Designing an antibody against a 2Fe-2S ferredoxin-type protein

The target is a 2Fe-2S ferredoxin-type domain-containing protein from Gammaproteobacteria: MITLTFVQPDDSRREIQAPLGANLMEVAVANGVDGILADCGGNLVCGTCHVVVPEAFQALLPEQSEMERDMLECVPHPQPNTRLCCQITLQAAHDGLELRVPLAQR

The starting antibody Fv, numbered sequentially along each chain: VH: EVKLEESGGGLVQPGGSMKLSCAASGFDSSILYFDWVRQSPEKGLEWVAEIKSKSRNYAIHYAESVKGRFTVSRDDSKSSVYLQMNSLRAEDTGIYYCSGQVNAYWGQGTLVTVSA VL: QVVLTQSPGIMSASPGEKVTITCSASSSDIEIYWFQQKPGTSPKLWIYSTSNLVSGVPARFRGSGSGTSYSLTISRMEAEDAATYYCQQRGDSSVTFGGGTKLEIK

All structures and outcomes here are computed predictions, not experimental measurements.

What happens when the starting design, our first template, receives heavy Y33Q and R56K? Both original residues engage target D95, Y33 by a hydrogen bond and R56 by a salt bridge, and R56 also bonds to the target's M1 backbone. The mutant is predicted to destabilize the complex. No reliable pose emerges, but the shorter side chains may struggle to reach D95.

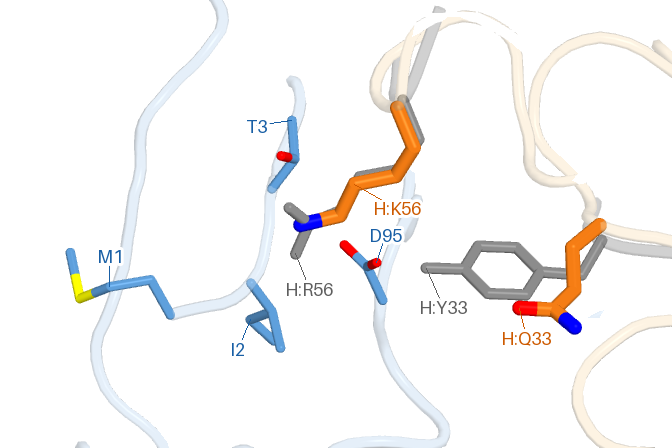
Heavy Y33Q and R56K near target M1 and D95, with old side chains gray, new ones orange and target residues blue. Each close-up shows one of several predicted models, with close polar atoms joined by dashes; the text counts only contacts that most of the models share.

How do light Y48R and S55R fare? Y48 rests on target L60 and hydrogen-bonds to its backbone, while S55 contacts target A59 and E63. Strong destabilization is predicted. The pose is uncertain, though charged arginine plausibly replaces a ring poorly against leucine.

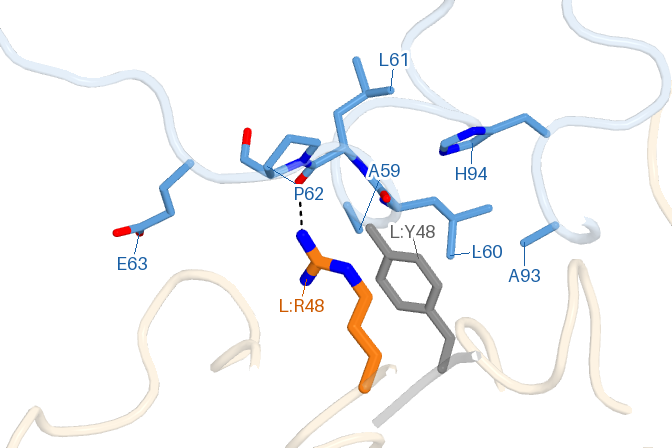
Light Y48R near target L60 and L61.

What about heavy L32M with light S55K? L32 lies against target A56 and F57, and S55 shares a backbone hydrogen bond with target A59. This pair is predicted to destabilize the complex. Without a dependable pose, neither flexible newcomer can be singled out.

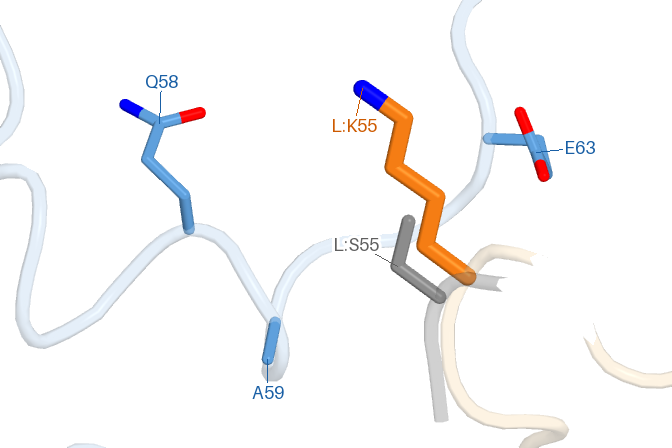
Light S55K near target A59 and E63.

What comes of heavy S55L and A104M? Heavy S55 only grazes target T3, E15 and G96, and A104 touches target L60. The mutant is predicted to stabilize the complex and becomes the template. L55 now packs against target T3 and E15, and M104 covers A59 as well as L60. The added nonpolar contact probably outweighs heavy Y33 losing touch with target D95, though the substitutions' separate shares are unknown.

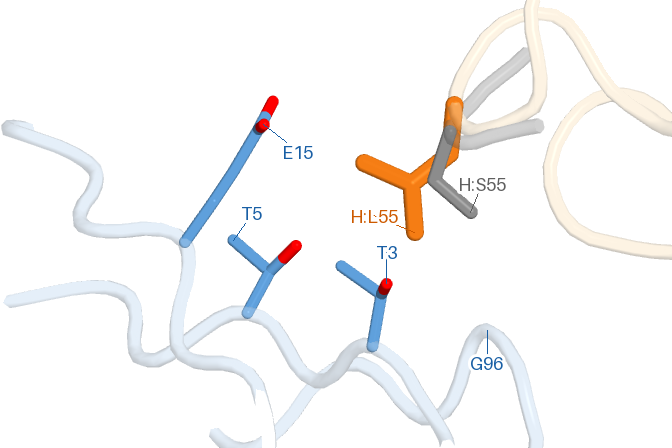
Heavy S55L near target T3 and E15.

How does this template respond to heavy I31L and Y105N? I31 sits against target P54, F57 and E98, while Y105 contacts target A56 and hydrogen-bonds to its backbone. The prediction is a greatly destabilized complex. No trustworthy pose is found, but altered branching at 31 or the missing ring at 105 could loosen the fit.

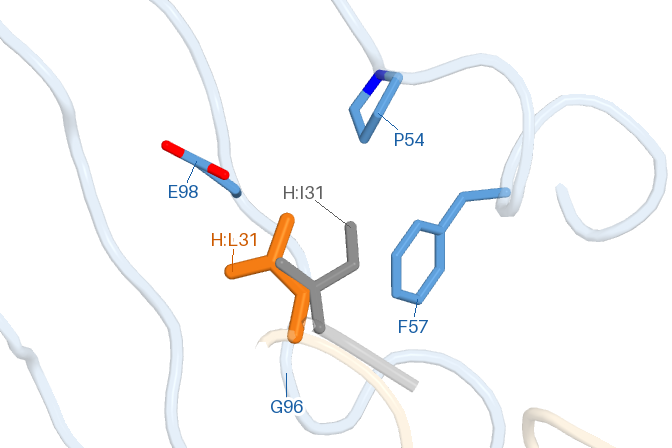
Heavy I31L near target P54, F57 and E98.

What if heavy F27Q accompanies light Y48R? F27 just brushes target A56, whereas Y48 holds target L60. Together they are predicted to destabilize the complex severely. The pose is unresolved, and suspicion falls on Y48R, shared with an earlier large setback, although F27 may support its own loop.

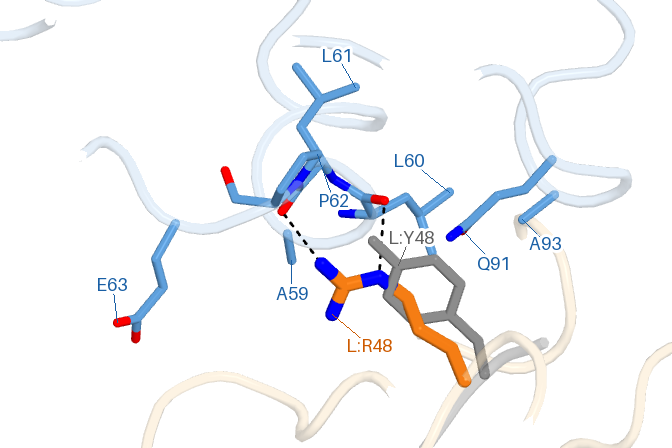
Light Y48R near target L60 and A93.

Where do heavy L32I and L55E lead? L32 meets target A56 and F57, and L55 meets target T3 and E15. A large destabilization is predicted. I32 hardly reaches its partners, and heavy V2 loses target A56. E55 gains a salt bridge to target R13 but sits near the acidic E15 and E98, so repulsion and poorer packing likely outweigh that gain.

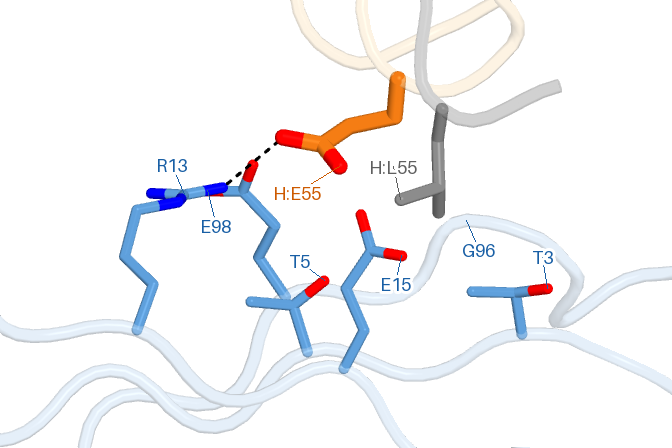
Heavy L55E near target R13, E15 and E98.

What is the effect of heavy V102S with light S55N? V102 touches target A93, and S55 lies against target A59, bonded backbone to backbone. The substitutions are predicted to destabilize the complex. Those contacts all persist, so they do not explain the result; serine may simply offer too little nonpolar surface at 102.

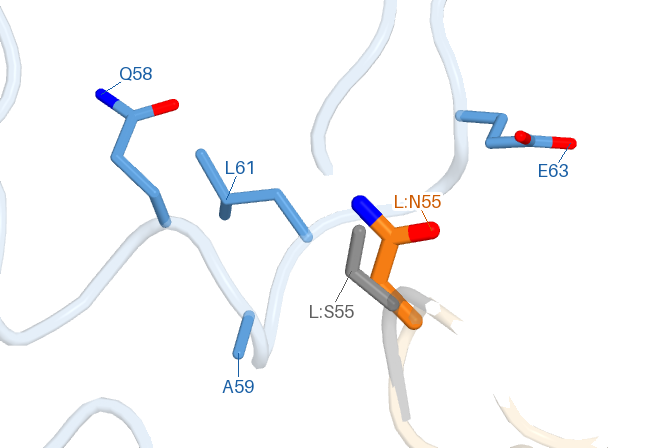
Light S55N near target A59 and E63.

And heavy R56K with Q101K? R56 pairs with target D95, while Q101 rests on target F57 and hydrogen-bonds to the backbones of A93 and D95. This mutant is predicted to destabilize the complex sharply. Its pose is unreliable, but lysine would be unlikely to reproduce the bonding geometry of either guanidinium or amide.

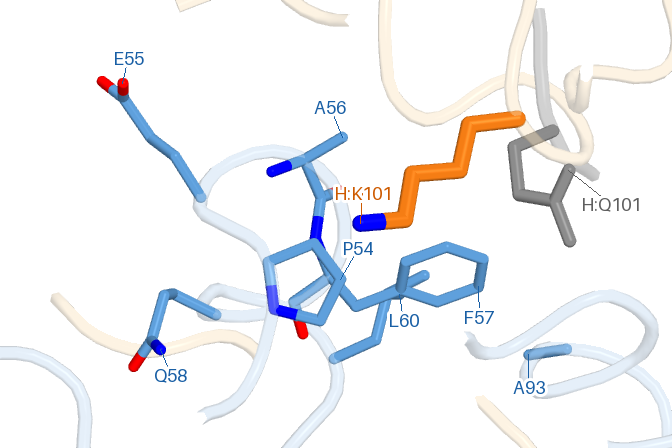
Heavy Q101K, overlaid on the template's pose, near target F57 and A93.

What do heavy R56Y and light S49L do? R56 engages target M1 and D95, and S49 touches target Q91. The complex is predicted to be much less stable. No firm pose results, but tyrosine cannot form the salt bridge, and leucine might crowd Q91.

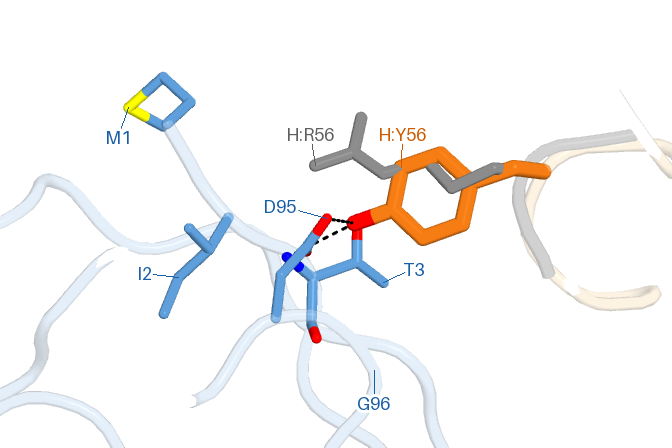
Heavy R56Y near target M1 and D95.

How about heavy Y105F and light Y48N? The tyrosines pack against target A56 and L60, respectively, each hydrogen-bonding to its partner's backbone. Replacing both is predicted to destabilize the complex markedly. With no clear pose the cause is inferred: phenylalanine lacks a side-chain hydrogen-bond donor, and asparagine lacks tyrosine's reach.

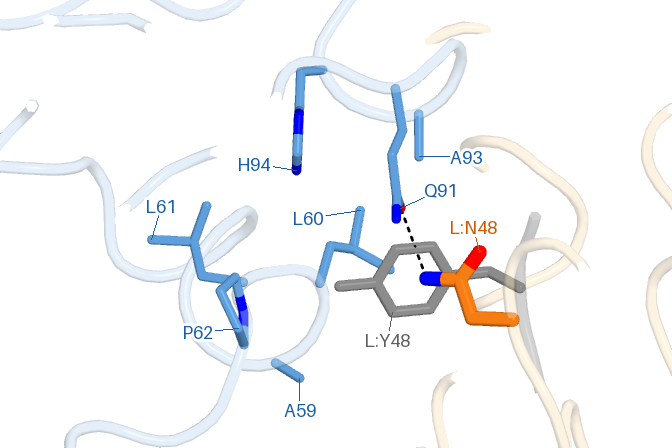
Light Y48N near target L60 and A93.

What follows from light Y48E and S55N? The original residues hold neighboring target positions, L60 and A59. Here the prediction is severe destabilization. The mutant has no convincing pose, but glutamate would put a charge beside leucine and could not donate a hydrogen bond to its backbone.

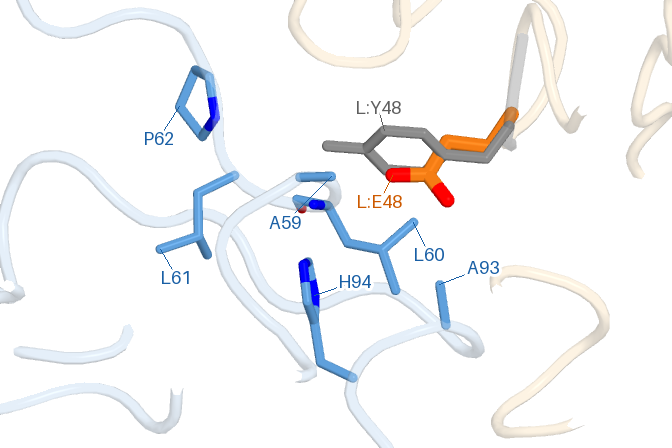
Light Y48E, overlaid on the template's pose, near target L60 and L61.

What results from heavy Y105H with light S55T? Y105 packs and hydrogen-bonds at target A56, as S55 does at target A59. The pair is predicted to stabilize the complex, and this mutant becomes the template. H105 preserves both interactions with A56, while T55 keeps its A59 contacts and adds hydrogen bonds to the target backbone at A59 and L61. Those bonds are a plausible source of the gain, though neither substitution is tested alone.

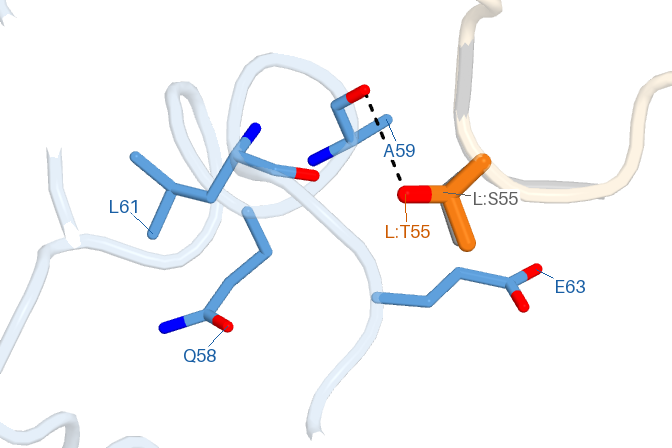
Light S55T near target A59 and L61.

How does the new template take heavy V102T and light Y48W? Both V102 and Y48 contact target L60 and A93, with Y48 also bonding to the L60 backbone. The mutant is predicted to destabilize the complex greatly. W48 spreads onto target L61, Q91 and H94 but loses that hydrogen bond, T102 leaves L60, and light T55 loses its added bonds. Broader contact apparently cannot replace a precise fit.

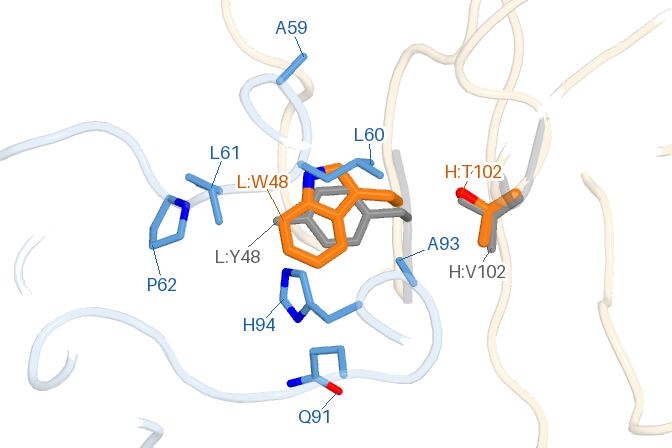
Light Y48W and heavy V102T near target L60, A93 and H94.

What happens with heavy M104W and light T55R? M104 covers target A59 and L60, and T55 bonds to the target backbone alongside. Substantial destabilization is predicted. The pose is indeterminate, but both replacements are bulkier and may crowd this stretch.

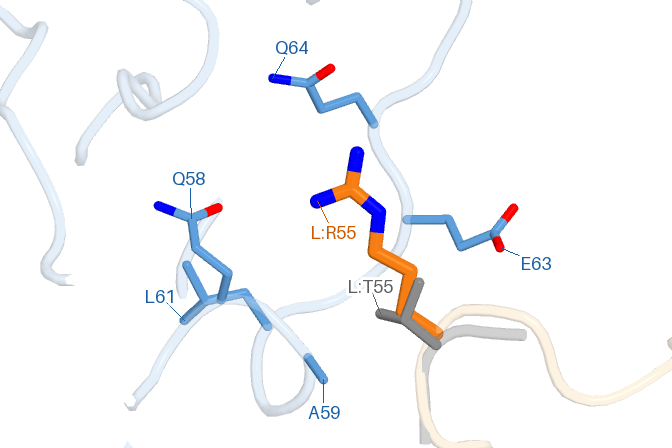
Light T55R near target A59, L61 and E63.

What about heavy F27L with light Y33R? F27 skims target A56, and light Y33 skims target A92 and A93. These substitutions are predicted to destabilize the complex strongly. No reliable pose emerges, and such faint contacts do not explain why; the rings may help shape the antibody itself.

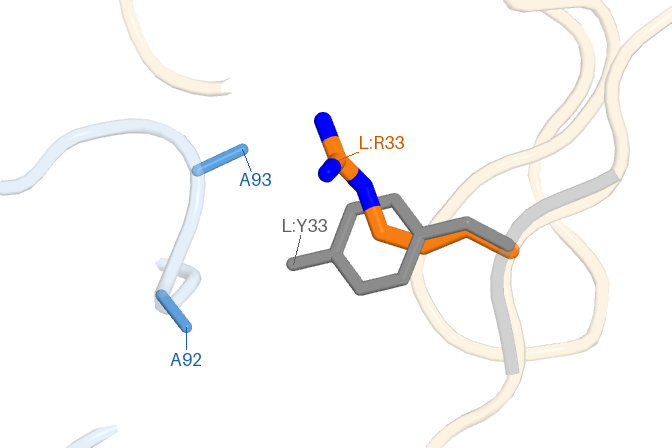
Light Y33R, overlaid on the template's pose, near target A92 and A93.

The best design overall carries heavy S55L, A104M and Y105H with light S55T: VH: EVKLEESGGGLVQPGGSMKLSCAASGFDSSILYFDWVRQSPEKGLEWVAEIKSKLRNYAIHYAESVKGRFTVSRDDSKSSVYLQMNSLRAEDTGIYYCSGQVNMHWGQGTLVTVSA VL: QVVLTQSPGIMSASPGEKVTITCSASSSDIEIYWFQQKPGTSPKLWIYSTSNLVTGVPARFRGSGSGTSYSLTISRMEAEDAATYYCQQRGDSSVTFGGGTKLEIK

It is predicted to form a much more stable complex than the starting design, with moderate confidence in the modelled interface.

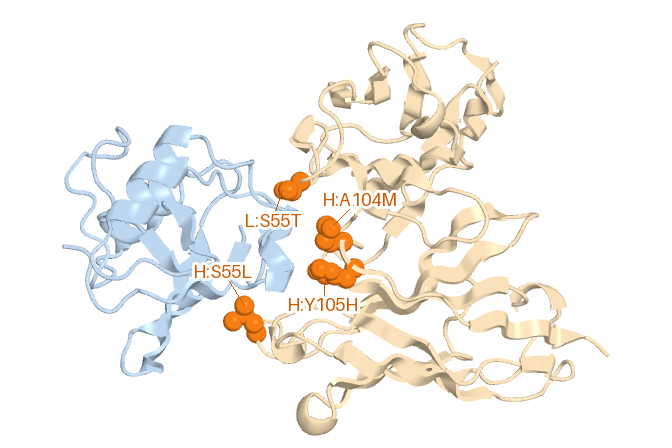
The final complex, with the target pale blue, the antibody pale orange and side chains that differ from the start as orange spheres.

What, then, does this target want? Since substitutions come in pairs, each preference is an inference. The predictions favor nonpolar cover over target A56, F57, A59, L60 and A93, supplied by heavy I31, L32, V102 and M104, with heavy L55 against target T3 and E15. They also favor well-placed hydrogen bonds to the target's backbone: tyrosine at light 48, a small threonine at light 55, glutamine at heavy 101, and a ring that can donate a bond, such as histidine, at heavy 105. Arginine at heavy 56 suits target D95.

The predictions argue against replacing light Y48, putting long basic side chains at light 55, making heavy 102 polar, or placing an acid at heavy 55 near target E15 and E98. Even barely engaged rings, heavy F27 and light Y33, appear best kept.